# Aromatic and acidic surfaces: a nanobody against RsfS

This site on the ribosomal silencing factor RsfS, from a Gammaproteobacteria bacterium, poses a mixed chemical problem. Aromatic and aliphatic side chains on helices lie beside strands where hydrophobic residues mingle with carboxylates. A binder must cover the nonpolar surface without leaving buried polar groups unpaired.

Target sequence: MSNVDINDVKNIVLESLDNLKTQNIVMIDVSKKSNFTDCLLIGTGTSSTHIKSISNEITENLKKNGYGKLIRGVELDSEWVLIDLFDIVINLMLDDTREFYSLEKLWSAEGSYDSKVTSV

Starting nanobody: QVQLVESGGGLVQAGGSLRLSCAASGATSSIYVMTWFRQAPGKEREFVAAVNLNGGGTTYLPSVKGRFTISRDNAKNTVYLQMSSLKPEDTAVYYCGGQHPLSFIRPNYPDYWGQGTQVTVSS

Here is the predicted structure of the unmutated complex.
């Protein structure tokens, strides 16, 4: 069983987001509220084409660095792309869609455990 | 565990109005977003409108924006779709969907579905 360096995975993802000018990147630690994943990453793209391109950059860079088996799924929609990396779930959204779903508010509300929201 | 029942469909002339209802029962506290979809014969199911039950925000398919209004009655656990200025291209089976908070892994994909109600708009 290979040991996955989650910090290396996070760094690859964040570099890919930065390279493609992803806006308003937020990471939320949900490990105490969710059995589903440990970390939500949320970023805004400017168009459907942009969020698809960011998604492709992330997945290709993970594969090139030997993390291809961590990609459990990619769910594509014109306004929201989701990448499931088991311990990290990445959400790439158009601004209006991000505002509607308000994932930061949902997971960071009062009574939330020790969730930490980190701007990048 | 959650049941969704649509009603209010029917036959209406172009330019007319209908109000669809979606009544939720069971473990309704597990629903975060309520959504209307529609499916015309031979076409894929299409998003129409949604309401965020936590904050009240709404969103619409561009082609129905200004003609359709989604709303809710929390006391009755019911969501409505008021449809106005109906066109023949609005003809479809309309489905109500409910999305659980932990479904954020599947964008715009309800965890719970109703049976659908037929809307037919004649020219």
């Amino acid at each position: 069983m290979s040991n996955v360096d989650i910090n290396d995975v996070k760094n690859i993802v964040l570099e890919s987001l930065d390279n493609l000018k992803t806006q308003n990147i937020v990471m939320i630690d949900v490990s105490k509220k969710s059995n589903f994943t440990d970390c939500l990453l949320i970023g805004t793209g400017t168009s459907s084409t942009h969020i698809k391109s960011i998604s492709n950059e992330i997945t290709e860079n993970l594969k090139k660095n030997g993390y291809g088996k961590l990609i459990r799924g990619v769910e594509l929609d014109s306004e929201w792309v989701l990448i499931d990396l088991f311990d990290i779930v990445i959400n790439l959204m158009l601004d209006d869609t991000r505002e509607f779903y308000s994932l930061e508010k949902l997971w960071s509300a009062e009574g939330s455990y020790d969730s930490k929201v980190t701007s990048v | 565990q959650v049941q969704l029942v649509e009603s209010g469909g029917g036959l209406v002339q172009a330019g007319g109005s209908l109000r669809l209802s979606c009544a939720a029962s069971g473990a309704t506290s597990s629903i975060y977003v309520m959504t209307w979809f529609r499916q015309a014969p031979g076409k894929e199911r299409e998003f129409v409108a949604a309401v965020n039950l936590n904050g009240g925000g709404t969103t619409y398919l561009p082609s129905v924006k200004g003609r359709f209004t989604i709303s809710r009655d929390n006391a009755k656990n019911t969501v409505y779709l008021q449809m106005s200025s109906l066109k023949p291209e609005d003809t479809a089976v309309y489905y109500c969907g409910g999305q659980h908070p932990l479904s954020f892994i599947r964008p715009n994909y309800p965890d719970y579905w109703g049976q659908g109600t037929q809307v037919t708009v004649s020219s």

All structures here are predicted, and the binding outcomes are computed from them, not measured. Numbering runs sequentially along each chain and follows no antibody scheme. Each design makes replacements in the parent, the best design so far.

## The helical face and its borders

At the start, binder V33 in CDR1 and A50, N52 and T59 in CDR2 surround target F100, while CDR3 reaches across to the strands.

The first design, Y32->L + N108->G, is about as likely to bind as the start, by the model, and is not kept. Binder Y32 hydrogen-bonds to the backbone of target Y101, and binder N108 to target D77 and Y101. Leucine and glycine leave only glancing contacts, so these bonds appear dispensable in this setting.

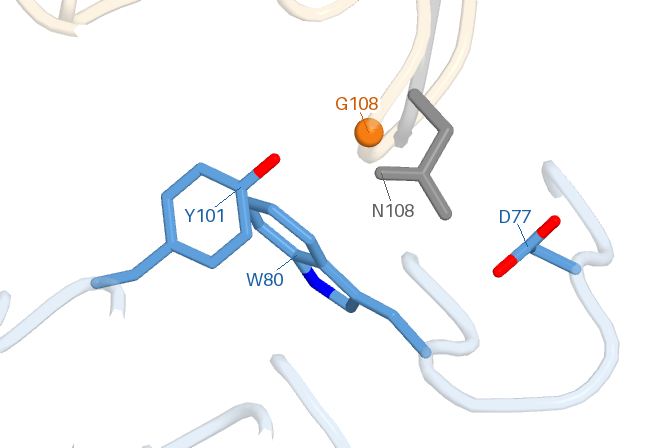
Binder N108->G beside target D77, W80 and Y101, with the old side chain gray, the new one orange and target residues blue. Throughout, dashed lines are the polar contacts of just the one model drawn; the text counts only contacts that most of the models share.

With Y32->V + V33->K, predicted binding becomes far less likely, and the parent stays. Binder V33 rests against target F100 and Y101, but the variant cannot be placed reliably. Burying a charged lysine against those rings is a plausible cost, though the loss of Y32 may contribute.

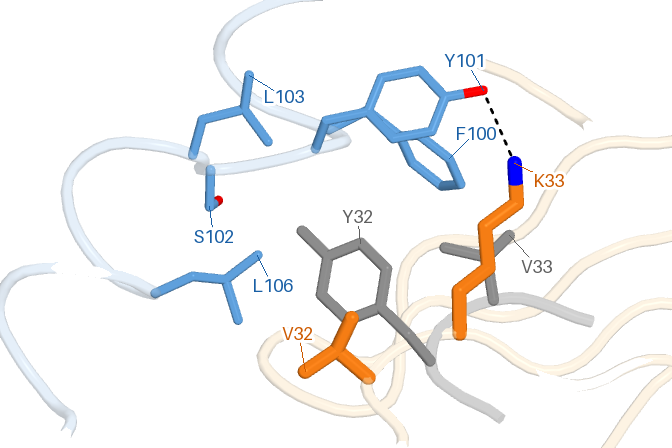
Binder Y32->V + V33->K with target F100, Y101 and L106.

N54->L + Q99->R makes binding more likely, by the model, and gives a new parent. In CDR2, leucine meets target L106 where asparagine has no lasting contact. In CDR3, arginine lies against target W80 and Y101 where glutamine only grazes Y101. Binder P101 also gains contact with target L106. Leucine suits an aliphatic neighbor and guanidinium suits aromatic rings, so either replacement could help.

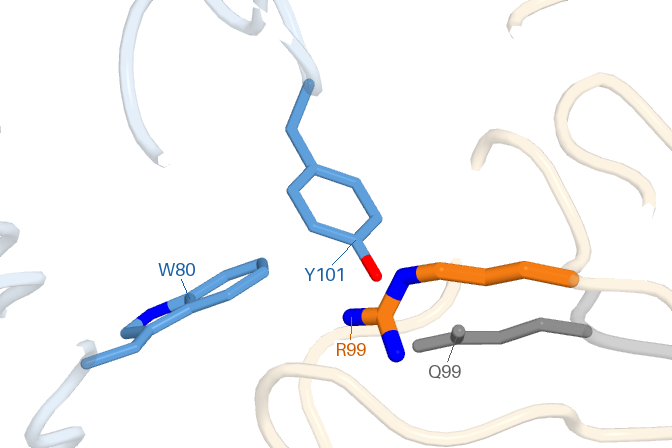
Binder Q99->R with target W80 and Y101.

The model finds N52->I + P107->W far less likely to bind, and the pair is dropped. In the parent, binder N52 hydrogen-bonds to the backbone of target F100, and binder P107 sits against target E75, W80 and L82. The variant has no dependable placement. Isoleucine cannot supply that side-chain bond, and tryptophan may crowd the strands.

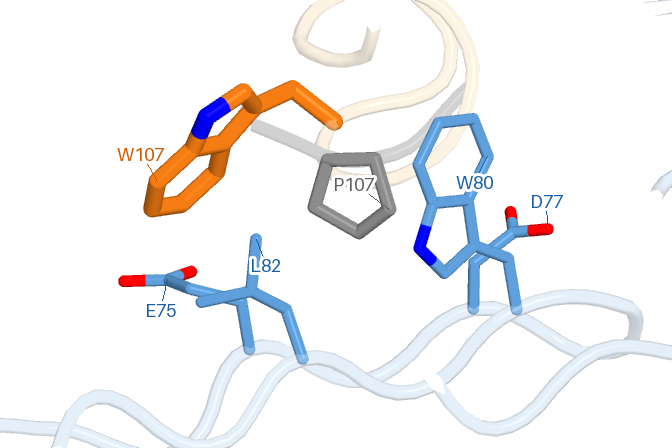
Binder P107->W laid onto the parent's pose, with target E75, D77, W80 and L82.

## CDR3 and the hydrophobic patch

T58->F + L102->W leaves the predicted likelihood of binding about level, and the parent stands. Binder position 58 only brushes target F100 with either side chain. At binder 102, tryptophan keeps target W107 and trades Y113 for F36, while binder P107 loses target L82. The added bulk seems merely to redistribute contact.

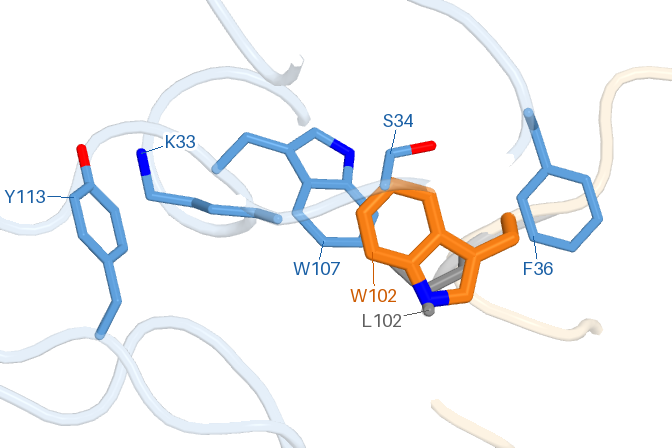
Binder L102->W with target F36, W107 and Y113.

For N52->I + N108->I, binding is far less likely by the model, and neither replacement is retained. No convincing complex emerges. These side chains cannot reproduce the asparagines' hydrogen bonds to target F100, D77 and Y101. The earlier tolerance of glycine at binder 108 points toward position 52, although a branched residue at 108 could carry its own cost.

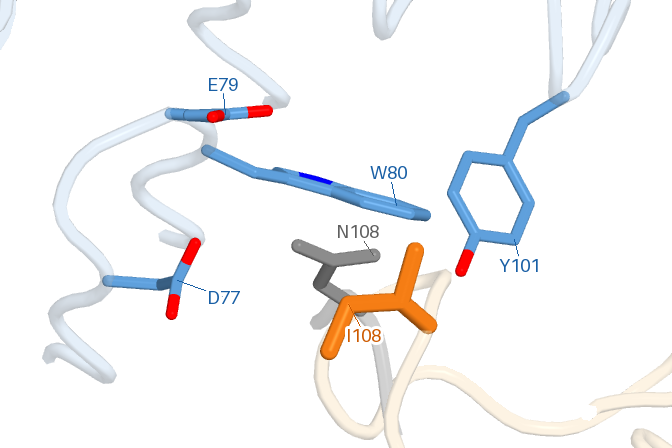
Binder N108->I laid onto the parent's pose, with target D77, E79, W80 and Y101.

The design S30->D + L102->V is more likely to bind, by the model, and becomes the parent. Binder position 30 makes no consistent contact before or after. Valine at 102 keeps target W107 and gives up Y113, while binder N108 settles against target D77. These small shifts do not clearly explain the gain.

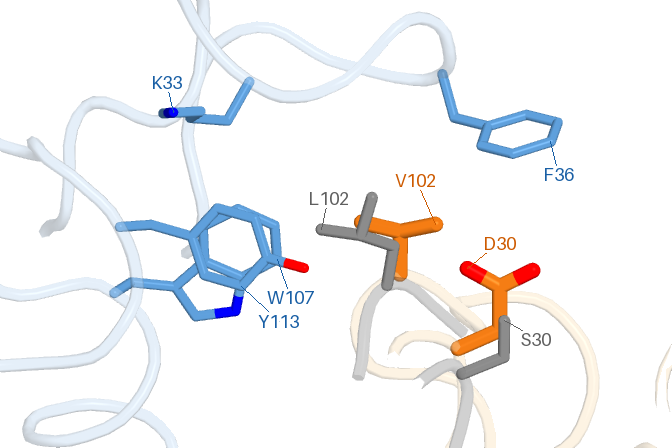
Binder L102->V and S30->D with target K33, F36, W107 and Y113.

L54->Y + R99->N sharply lowers the modelled chance of binding and is set aside. Tyrosine keeps target L106 but loses the contact that leucine now makes with K105, and asparagine no longer holds target W80 and Y101. The nanobody shifts, taking its P107 off target E75, W80 and L82 and onto Y101. Arginine's reach may help position CDR3, though the tyrosine could also drive the movement.

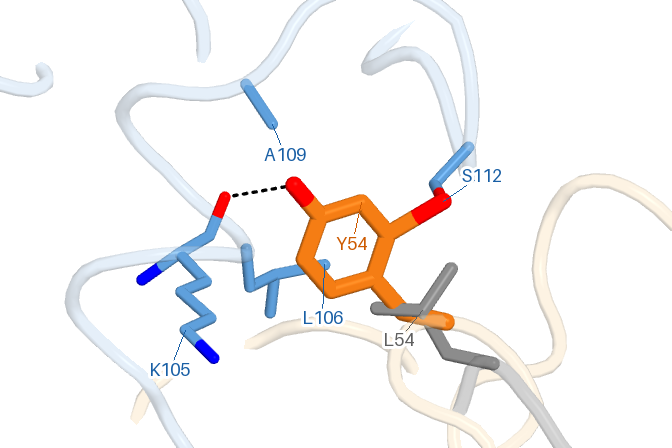
Binder L54->Y with target K105, L106, A109 and S112.

With F104->L + I105->G, binding is predicted to be more likely, and both replacements carry forward. Leucine keeps target F36 and V89 while exchanging L40 and W107 for L82 and D84. Binder position 105 has only marginal contact either way, and binder P107 trades target L82 for D77. A smaller hydrophobic group and a more flexible backbone may seat the loop better on the strands.

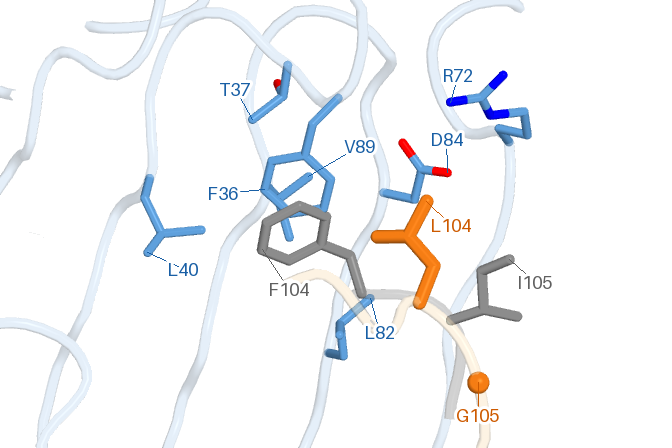
Binder F104->L + I105->G with target F36, L40, L82, D84 and V89.

## CDR2 on the helix, CDR3 on the strands

G57->L + G105->S makes little difference to predicted binding, so the parent remains. Leucine rests on target F100, which glycine only skims, and serine at binder 105 stays at the fringe of target E75. Added contact here brings no evident benefit.

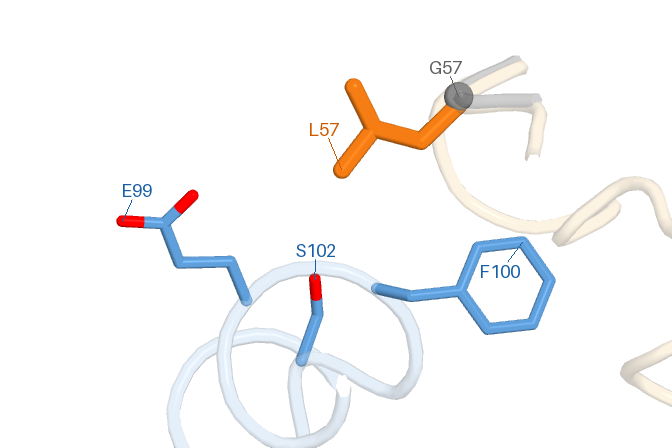
Binder G57->L with target E99, F100 and S102.

By the model, N52->T + P107->A is far less likely to bind, and it is discarded. The parent's N52 now bonds to the backbones of target F100 and Y101, and its P107 meets target E75, D77 and W80. The variant's placement is uncertain. Threonine may be too short for those bonds, and alanine lacks the ring that gives proline its contact surface and rigidity.

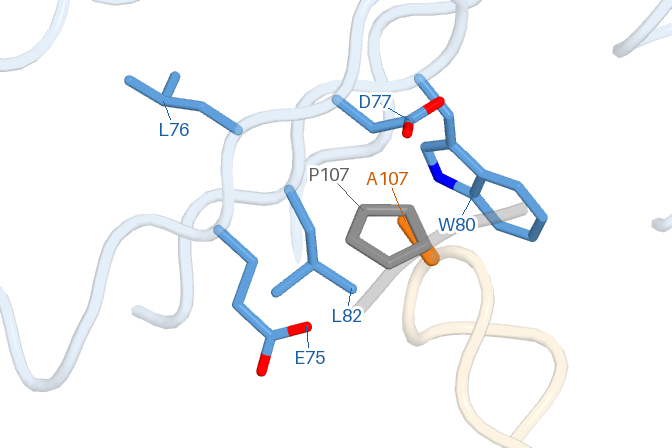
Binder P107->A with target E75, D77, W80 and L82.

R99->V + L104->A brings a large fall in the predicted likelihood of binding and is not kept. Valine loses arginine's hold on target W80 and Y101. Alanine merely grazes target F36 and L82, giving up D84 and V89, and binder P107 leaves target D77. Both new side chains are probably too short for their partners.

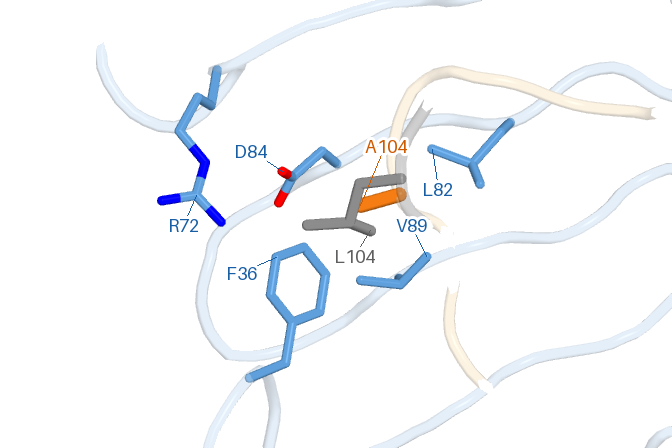
Binder L104->A with target F36, L82, D84 and V89.

The pair L54->N + N108->K is less likely to bind, by the model, and the parent holds. Lysine forms salt bridges with target D77 and E79 in place of asparagine's hydrogen bonds to D77 and Y101. Meanwhile, binder position 54 loses target K105 and scarcely reaches L106. Charge pairing carries a desolvation cost, and here it may fail to repay the lost leucine contact.

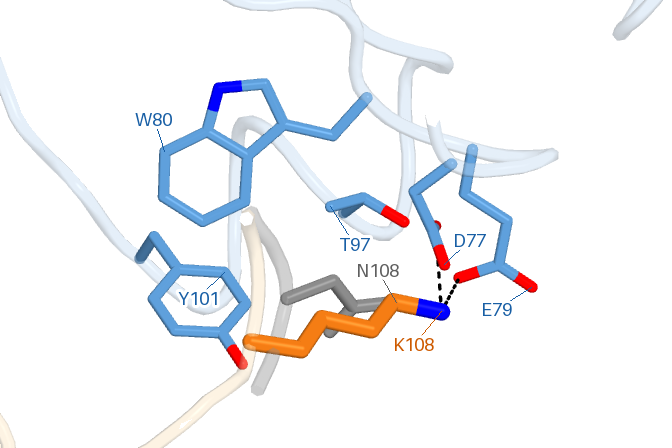
Binder N108->K with target D77, E79 and Y101.

After A50->T + R106->Y, the model rates binding far less likely, and the design is dropped without a reliable bound arrangement. In the parent, binder A50 sits against target F100, whereas binder R106 only brushes target E75. Threonine may crowd the phenyl ring, or removing arginine's charge near the acidic strand may be costly.

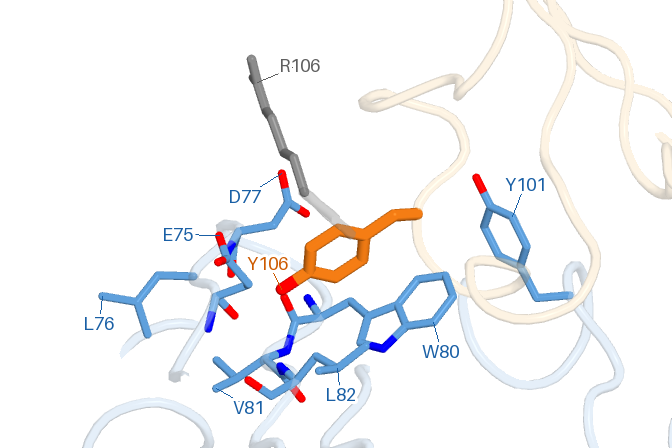
Binder R106->Y laid onto the parent's pose, with target E75, D77 and W80.

R99->N + P107->Y is predicted to be far less likely to bind and is not adopted. Both parent residues contact target W80, and the variant finds no trustworthy position. Shortening one while enlarging the other plausibly spoils the fit around that indole.

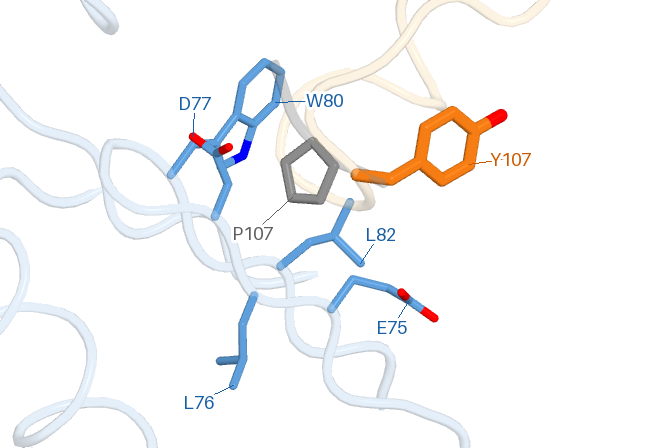
Binder P107->Y laid onto the parent's pose, with target E75, D77, W80 and L82.

With N52->H + G57->H, binding is far less likely by the model, and the parent is unchanged. Both histidines lie against target F100, and binder Y32 gains target L103. Binder H52 keeps the backbone bond to target Y101 but loses that to F100. Since position 57 tolerates leucine, this lost bond is a reasonable suspect, though the replacements are not tested separately.

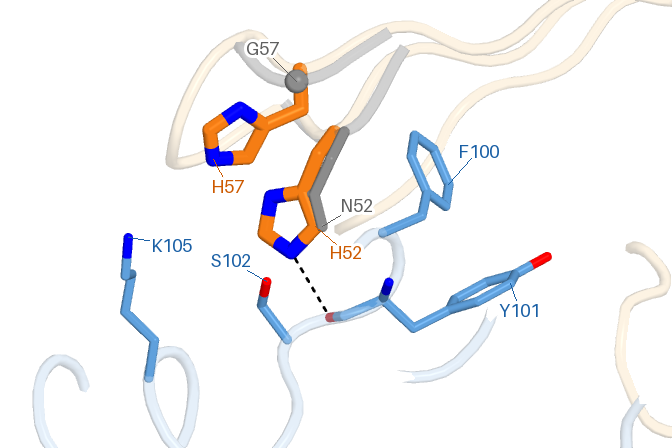
Binder N52->H + G57->H with target F100, Y101, S102 and K105.

## The whole interface

The best design carries S30->D + N54->L + Q99->R + L102->V + F104->L + I105->G. By the model it is far more likely to bind than the start, with moderate confidence in its predicted interface.

Final nanobody: QVQLVESGGGLVQAGGSLRLSCAASGATSDIYVMTWFRQAPGKEREFVAAVNLLGGGTTYLPSVKGRFTISRDNAKNTVYLQMSSLKPEDTAVYYCGGRHPVSLGRPNYPDYWGQGTQVTVSS

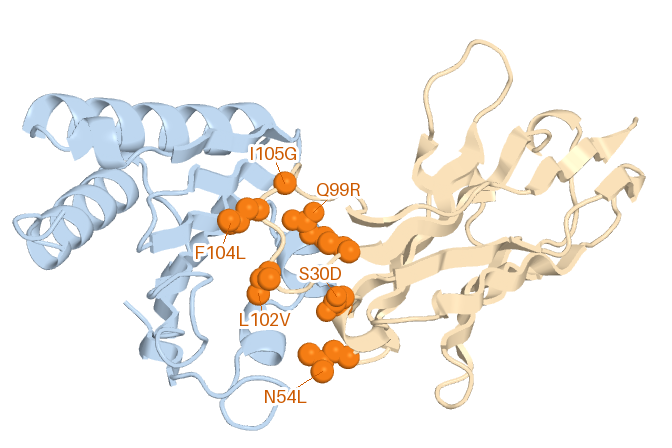
The final complex, with the target pale blue, the binder pale orange and side chains that differ from the start as orange spheres.

Because replacements come in pairs, preferences at single positions remain inferences. On the helical face, the predictions favor compact binder residues V33, A50 and T59 around target F100, with binder N52 bonding to the backbones of target F100 and Y101. Beside them, they favor an aliphatic leucine at binder 54 against target K105 and L106.

Toward the strands, they favor a long arginine at binder 99 against target W80 and Y101, and proline at binder 107 against target E75, D77 and W80. Modest aliphatic side chains suit the hydrophobic patch: binder V102 at target F36 and W107, and binder L104 at target F36, L82 and V89. Binder N108 adds hydrogen bonds that appear less essential.

The predictions disfavor designs that replace binder N52 or P107, shorten R99, trim 104 to alanine, or put larger polar groups at 33 or 50. Extra bulk at binder 57, 58 or 102 and new salt bridges from 108 show no predicted advantage in the combinations tried.